The target was the DUF2384 domain-containing protein from Sphingomonas.

Target sequence: MIDQYHRSEVICLVNRLAELAERVGFKSWEVETLISVRHGVWPLSASRCEMWWPTEVQAQRIRALVEVCAGAVAMMGHDAAKWLRRRNVGLGQSPIGFLLSRANGLAEMHDLLLREAGQC

Starting binder sequence: MDALDDAFDELMDRADVEIERLVALARRGMSKREVRRRFARFLRRQAREVLAVWRREGGVSEEEVIEELKNSVSYNTLGFEYHLRAV

Structure prediction before any mutation:
Amino acid sequence: MIDQYHRSEVICLVNRLAELAERVGFKSWEVETLISVRHGVWPLSASRCEMWWPTEVQAQRIRALVEVCAGAVAMMGHDAAKWLRRRNVGLGQSPIGFLLSRANGLAEMHDLLLREAGQC
Amino acid sequence: MDALDDAFDELMDRADVEIERLVALARRGMSKREVRRRFARFLRRQAREVLAVWRREGGVSEEEVIEELKNSVSYNTLGFEYHLRAV
């Protein structure tokens, strides 16, 4: 029972990440870096052929990235793609640069987006 | 449309192409050291081109354009090394 929930949840997150990352405009190598998978593994949504199953750490990072993407889309809609790549005054760099340069970039970005949404 | 924004966009597009080209050379046997040297030279040339646009257009401080160039170089270096590591 617990393993089925975990497996089903992971599949859902992987599929959701594939959709959201494309919409926000993440490149494959950026996603692979952020979720800590090997080169050429992403997208995981093609898992029917040879199942690559994320570790708990990778699944946690997949969830975090889904939350960042979902938050960006919720706040900015289709402008999320420009947001990802353009310099952000509060960050001192682009959101993609921030995410890639910091060990906890996903968690920090998610918290920042939550605070901005709460202010609105 | 900001000419400086366009220059940075062009740098990013050209870097993507150059990364593909240099990684292909590494796959064909060029040493990773030589490929890195060529990428560093490429980025210096792109930075000079962006600075030339900035000198013509202005609109932001020198500190701002230098910081954004450093961010662009850092980002593209990460992407370059990511792809080169797979070779």

All structures and binding effects described here are computed predictions that await experimental testing.

## Candidate 1: positions 67 and 82

With aspartate in place of both Glu67 and Tyr82 in the binder's third helix, predicted binding was sharply reduced, and the complex could not be modelled reliably. Tyr82 had rested against target Trp29 and His39 and hydrogen-bonded to target Glu32, whereas Glu67 only grazed the target. Trading that ring for a short acid near Glu32 was the likelier cause. The starting design remained the current lead.

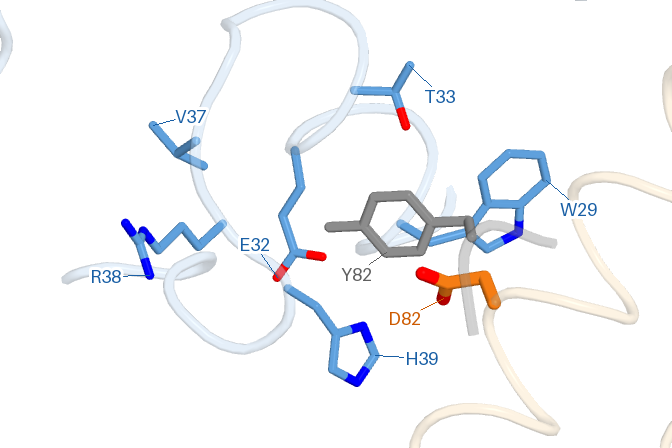
Aspartate in place of Tyr82 near target Trp29, Glu32 and His39, with the old side chain gray, the new one orange and target residues blue. Throughout, dashed lines are the polar contacts of just the one model drawn; the text follows the consensus of the predictions, so the two can differ.

## Candidate 2: positions 75 and 78

Phenylalanine in place of Tyr75 and proline in place of Leu78 were strongly disfavored by the calculation, which found no dependable binding arrangement. Tyr75 had nestled among target Trp29, Glu30, Ile96 and Leu100, hydrogen-bonding to Glu30 and Arg85. Phenylalanine lacks the hydroxyl for those bonds, and proline tends to disrupt a helix, so either could have been responsible.

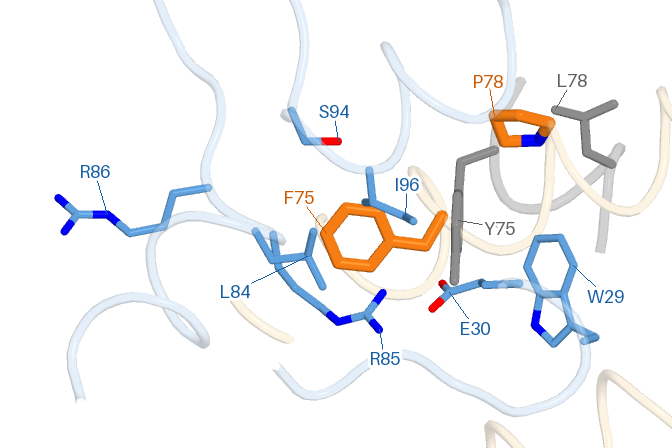
Phenylalanine in place of Tyr75 and proline in place of Leu78, with target Trp29, Glu30, Arg85 and Ile96.

## Candidate 3: positions 68 and 75

Arginine in place of Glu68, together with isoleucine in place of Tyr75, was predicted to impair binding. Glu68's salt bridge to target Arg87 gave way to a positive charge near target Arg86. Ile75 kept contact only with target Ile96 and made no hydrogen bonds. Both charge repulsion and the lost polar ring may have contributed.

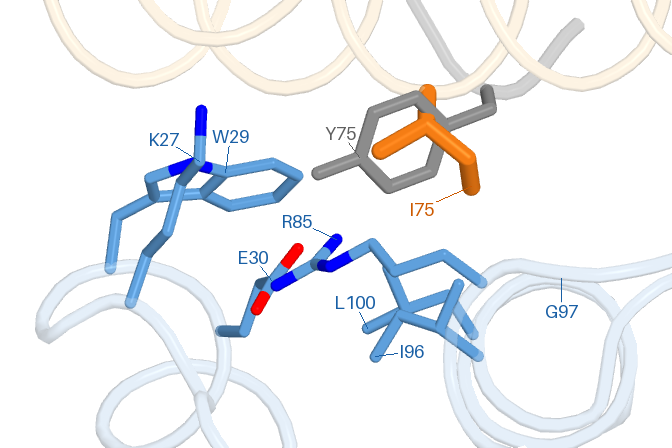
Isoleucine in place of Tyr75, with target Trp29, Glu30, Arg85 and Ile96.

## Candidate 4: positions 78 and 82

Phenylalanine in place of both Leu78 and Tyr82 was computed to be unfavorable. Leu78 had only brushed target Trp29 and Leu100, while Phe78 lay against Trp29 and Thr33. Phe82 stayed against target Trp29 and His39 but could not hydrogen-bond to Glu32. The added nonpolar contact apparently did not make up for that bond.

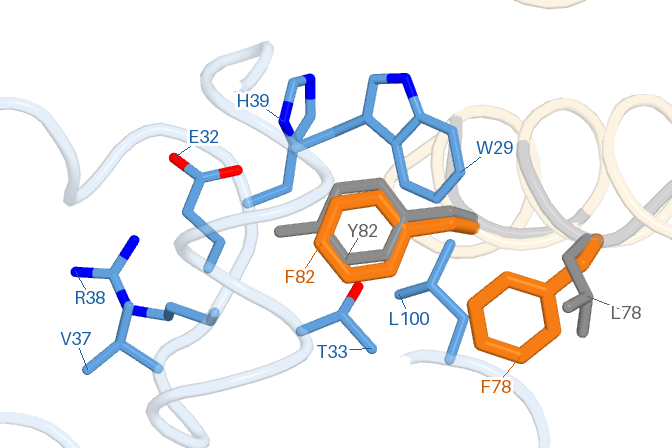
Phenylalanine in place of Leu78 and Tyr82, with target Trp29, Glu32, Thr33 and His39.

## Candidate 5: position 71

Aspartate in place of Asn71, in the third helix, left predicted binding essentially unchanged. The hydrogen bond to the backbone of target Gly92 was exchanged for a salt bridge to target Arg87, but binder Glu68 lost its own bridge to that arginine. Gains and losses seemed to cancel, and the mutation was not kept.

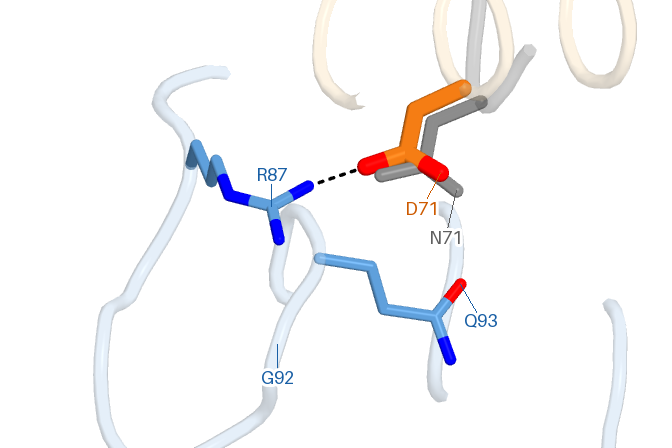
Aspartate in place of Asn71, with target Arg87, Gly92 and Gln93.

## Candidate 6: positions 79 and 82

Methionine in place of Gly79 and asparagine in place of Tyr82 were expected to hurt binding severely, and no credible complex emerged. Gly79 had sat just within reach of target Trp29, where a long side chain might not fit. Asparagine, although polar, offers little of the flat surface that Tyr82 presented to target Trp29 and His39.

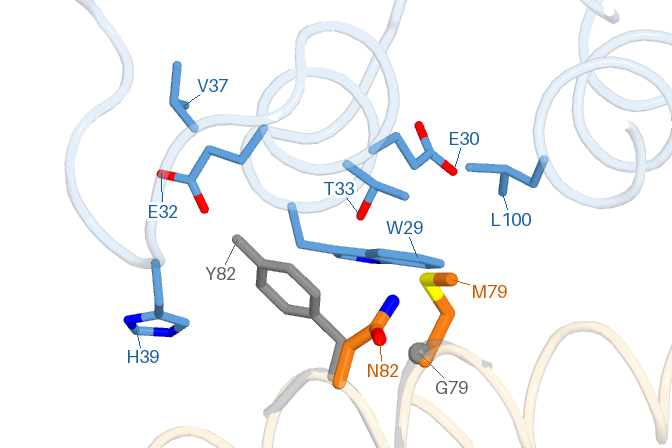
Methionine in place of Gly79 and asparagine in place of Tyr82, laid onto the earlier design's pose near target Trp29, Glu32 and His39.

## Candidate 7: position 8

With tyrosine in place of Phe8, in the binder's first helix, the calculation was about neutral. Neither residue made lasting contact with the target, so the added hydroxyl presumably had no partner there. The current lead was retained.

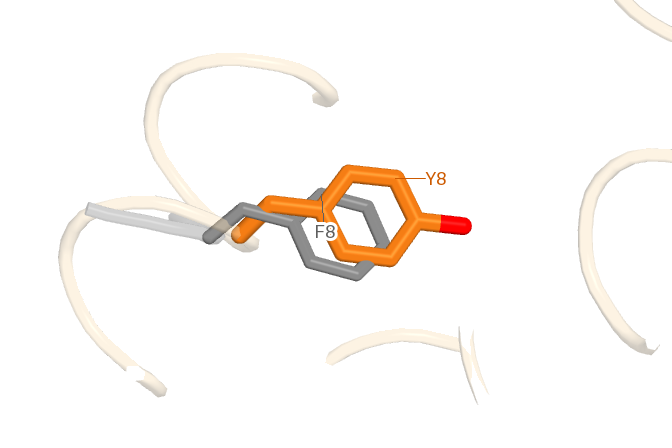
Tyrosine in place of Phe8, with no target residue near enough to be drawn.

## Candidate 8: positions 78 and 82

Predicted binding was greatly reduced with isoleucine in place of Leu78 and leucine in place of Tyr82. Both new side chains touched target Trp29, and Leu82 also reached Thr33, but its links to target His39 and Glu32 were gone. Hydrophobic contact alone appeared to be a poor substitute for a polar ring at this partly charged patch.

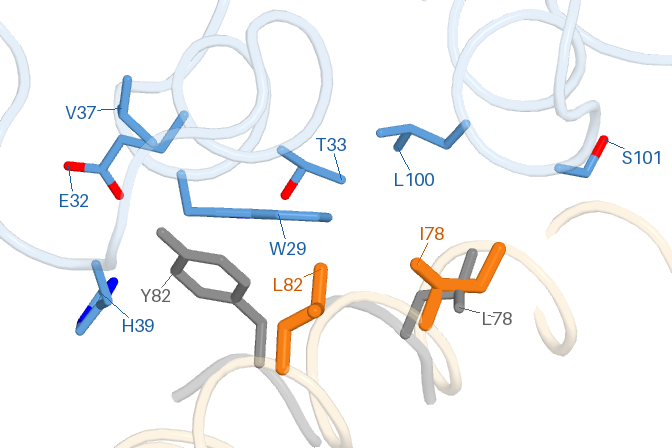
Isoleucine in place of Leu78 and leucine in place of Tyr82, with target Trp29, Glu32, Thr33 and His39.

## Candidate 9: position 75

Alanine in place of Tyr75 was computed to be highly unfavorable, leaving the binder without a well-defined position on the target. A methyl group can neither fill the space between target Trp29 and Ile96 nor hydrogen-bond to Glu30 and Arg85. As a lone mutation, it identified position 75 as an anchor of the modelled interface.

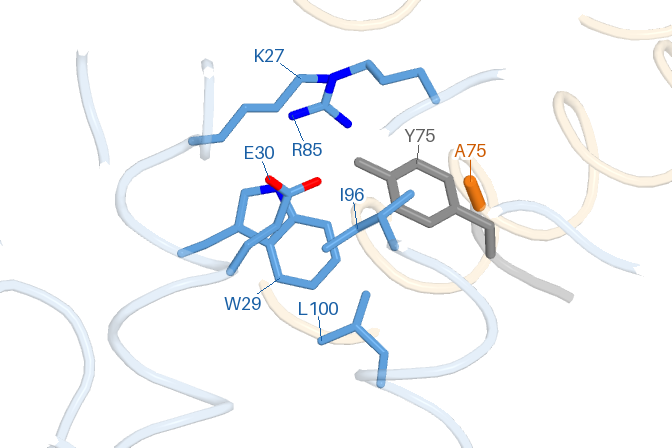
Alanine in place of Tyr75, with target Trp29, Glu30, Arg85 and Ile96.

## Candidate 10: positions 71 and 86

Histidine in place of Asn71 and threonine in place of Ala86 made no appreciable difference to predicted binding. His71 preserved the hydrogen bond to the backbone of target Gly92 and added one to Gln93. Thr86, like alanine, leaned on target His39. The extra bond brought no evident benefit, and neither mutation was carried forward.

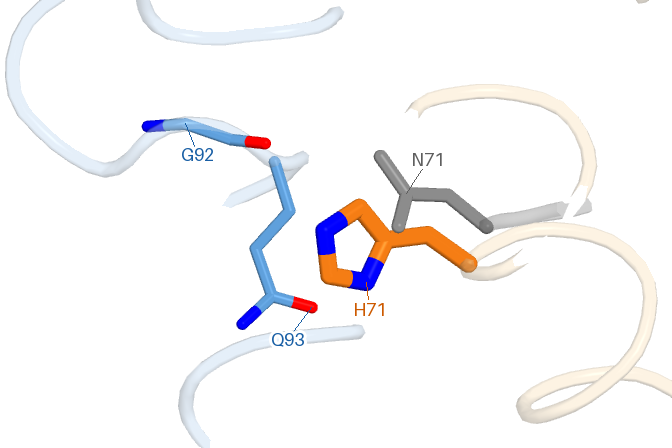
Histidine in place of Asn71, with target Gly92 and Gln93.

## Candidate 11: positions 16 and 83

Isoleucine in place of Asp16 and valine in place of His83 were predicted to impair binding badly, with no trustworthy model of the complex. In the first helix, Asp16 had formed a salt bridge with target Lys27, and in the third, His83 had lain against target Trp29. Removing a charge pair and a ring contact together could explain the result, but their shares were unresolved.

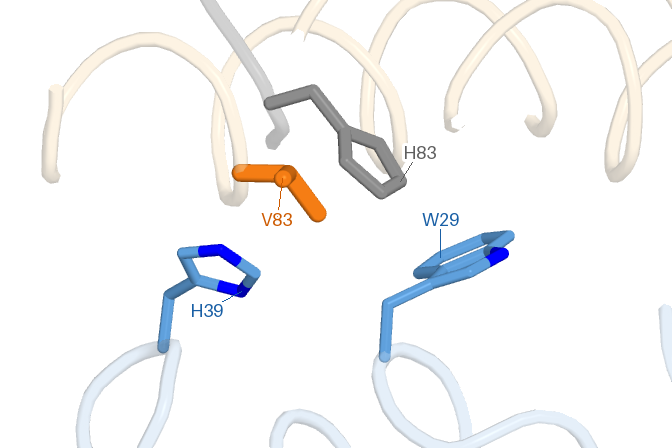
Valine in place of His83, with target Trp29 and His39.

## Candidate 12: position 75

With histidine in place of Tyr75, predicted binding was improved, and this candidate became the current lead. His75 gave up contact with target Leu100 but stayed against Trp29, Glu30 and Ile96 and kept the hydrogen bonds to Glu30 and Arg85, a pairing suited to a ring that can both donate and accept.

In the first helix, Asp5 gained a salt bridge to target Lys82 and a backbone hydrogen bond to Arg86, and Met12 met target Lys27. Binder Glu68 lost its bridge to target Arg87, and binder Asn71 its bond to target Gly92. The smaller ring may have let the first helix settle closer.

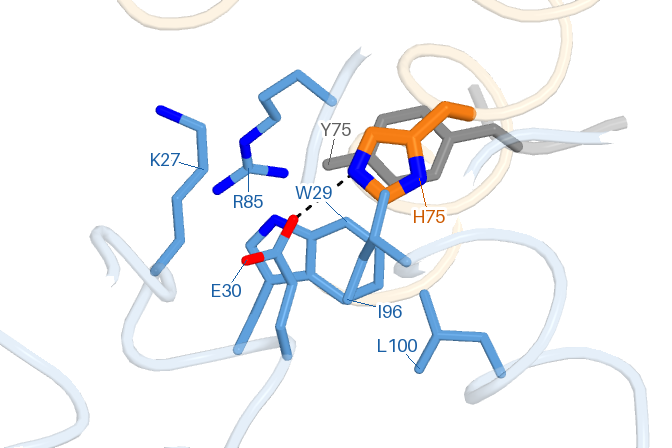
Histidine in place of Tyr75, with target Lys27, Trp29, Glu30, Arg85 and Ile96.

## Candidate 13: positions 67 and 75

Asparagine in place of Glu67, combined with tyrosine in place of His75, was disfavored by the calculation. Asn67 lost the faint contact with target Arg87. Tyr75 hydrogen-bonded to target Glu30 and Arg85 as histidine had, but the recent gains at binder Asp5 and Met12 disappeared. This reversal supported the inference that ring size influenced the seating of the first helix.

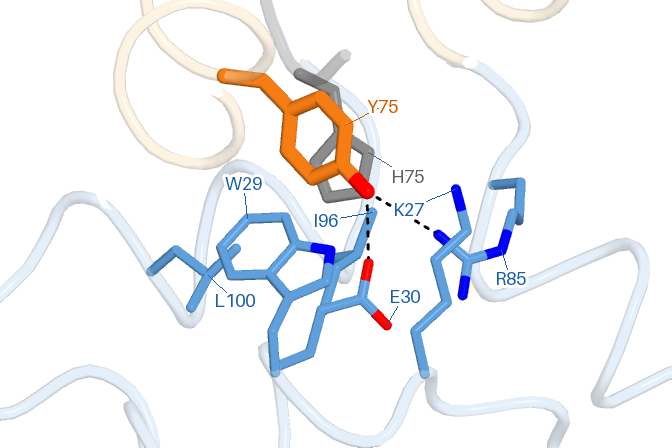
Tyrosine in place of His75, with target Lys27, Trp29, Glu30, Arg85 and Leu100.

## Candidate 14: positions 78 and 82

Lysine in place of Leu78 and leucine in place of Tyr82 were expected to hurt binding considerably. Both touched only Trp29 on the target, so position 78 lost Leu100, and position 82 lost His39 and the hydrogen bond to Glu32. Leu82 was the likelier culprit, given the similar result for candidate 8.

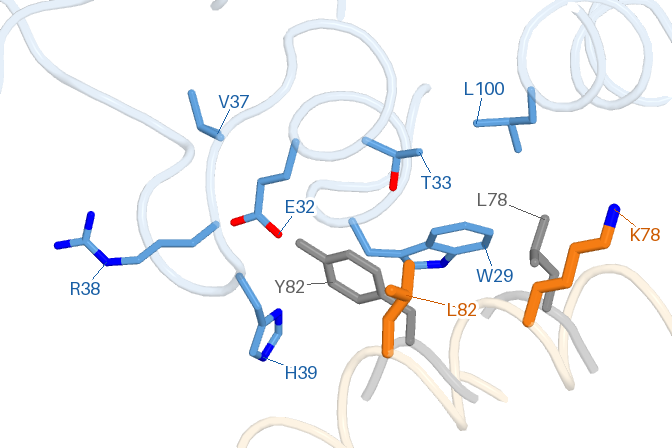
Lysine in place of Leu78 and leucine in place of Tyr82, with target Trp29, Glu32, His39 and Leu100.

## Candidate 15: positions 78 and 82

Methionine in place of Leu78 and histidine in place of Tyr82 reduced predicted binding. Local contacts did not explain this, since both residues kept their predecessors' partners, including the hydrogen bond to target Glu32. Farther away, binder Asp5 and Met12 lost the interactions gained in candidate 12, which suggested a subtle change in seating.

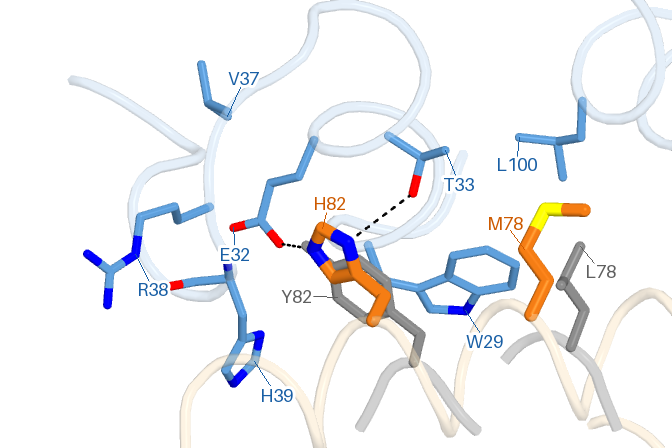
Methionine in place of Leu78 and histidine in place of Tyr82, with target Trp29, Glu32, His39 and Leu100.

## Candidate 16: positions 67 and 78

Leucine in place of Glu67 and arginine in place of Leu78 were computed to be favorable, and both joined His75 in the current lead. Leu67 rested against target Arg87, which glutamate had only skimmed. Arg78 maintained contact with target Trp29 and Leu100. Leucine can cover the hydrocarbon stretch of an arginine, and arginine can interact well with a tryptophan ring, but neither mutation was tested alone.

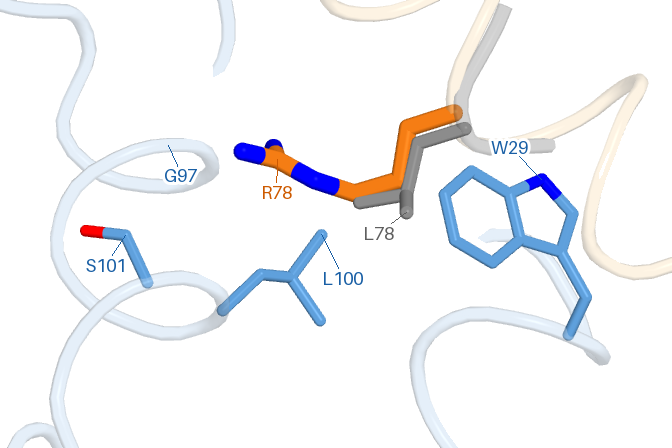
Arginine in place of Leu78, with target Trp29, Gly97, Leu100 and Ser101.

## Candidate 17: positions 67 and 83

Lysine in place of Leu67 and leucine in place of His83 were predicted to impair binding substantially. Lys67 no longer engaged target Arg87, perhaps through charge repulsion, and Leu83 only grazed target Trp29 and His39. The binder shifted, with its Asp5 leaving target Lys82 and Arg86 for Arg87. Loosened contacts toward both ends of the third helix may have allowed this movement.

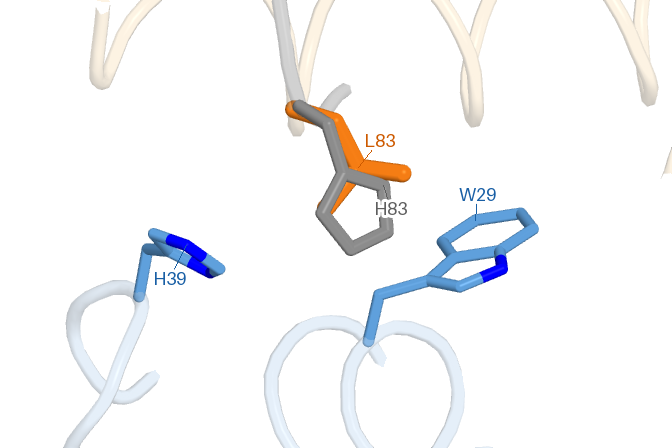
Leucine in place of His83, with target Trp29 and His39.

## Candidate 18: positions 67 and 82

The calculation heavily disfavored arginine in place of Leu67 together with leucine in place of Tyr82. Arg67 made no sustained target contact, as might be expected of a positive charge near target Arg87. Leu82 retained target Trp29 but lost His39 and Glu32, and binder Asp5 and Met12 also lost interactions. Either mutation could have contributed, and neither was kept.

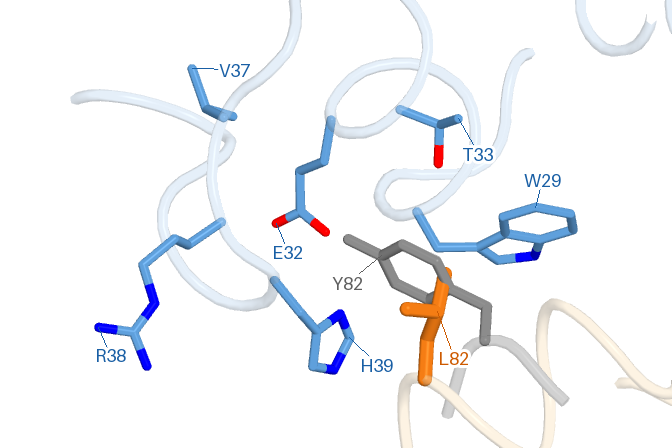
Leucine in place of Tyr82, with target Trp29, Glu32 and His39.

## Final design and target preferences

Candidate 16 was the best design overall, carrying leucine in place of Glu67, histidine in place of Tyr75 and arginine in place of Leu78. Its predicted binding was greatly improved over the starting design, and its interface was modelled with confidence.

Final binder sequence: MDALDDAFDELMDRADVEIERLVALARRGMSKREVRRRFARFLRRQAREVLAVWRREGGVSEEEVILELKNSVSHNTRGFEYHLRAV

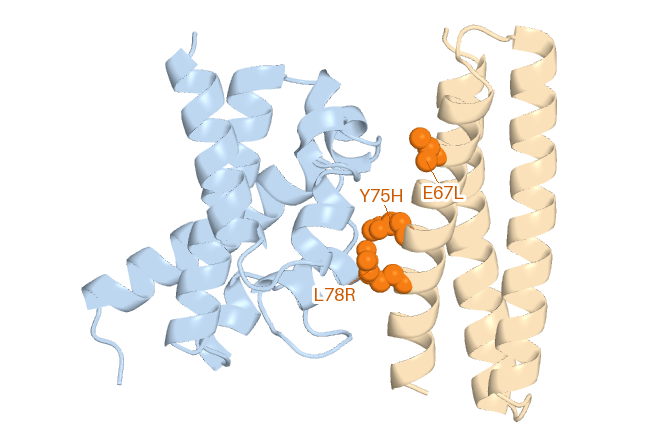
The final complex, with the target pale blue, the binder pale orange and side chains that differ from the start as orange spheres.

The predictions favored polar rings at binder positions 75 and 82, flanking target Trp29. At 75, histidine did best and tyrosine next, both hydrogen-bonding to target Glu30 and Arg85. At 82, tyrosine covered target Trp29 and His39 while bonding to Glu32. Every replacement there fared worse, although each came with a second mutation. Binder Arg78 and His83 completed the contacts around Trp29.

The target's basic residues were met by first-helix acids, with Asp5 pairing with Lys82 and Arg86, Asp9 with Arg86, and Asp16 with Lys27. Binder Met12, Leu67 and Glu68 added close contact along these basic side chains, while position 71 tolerated several polar residues.

On the evidence of mostly paired mutations, the predictions argued against positive charge at binder positions 67 and 68, small or aliphatic residues at 75, 82 and 83, loss of the acid at 16, proline at 78 and added bulk at 79.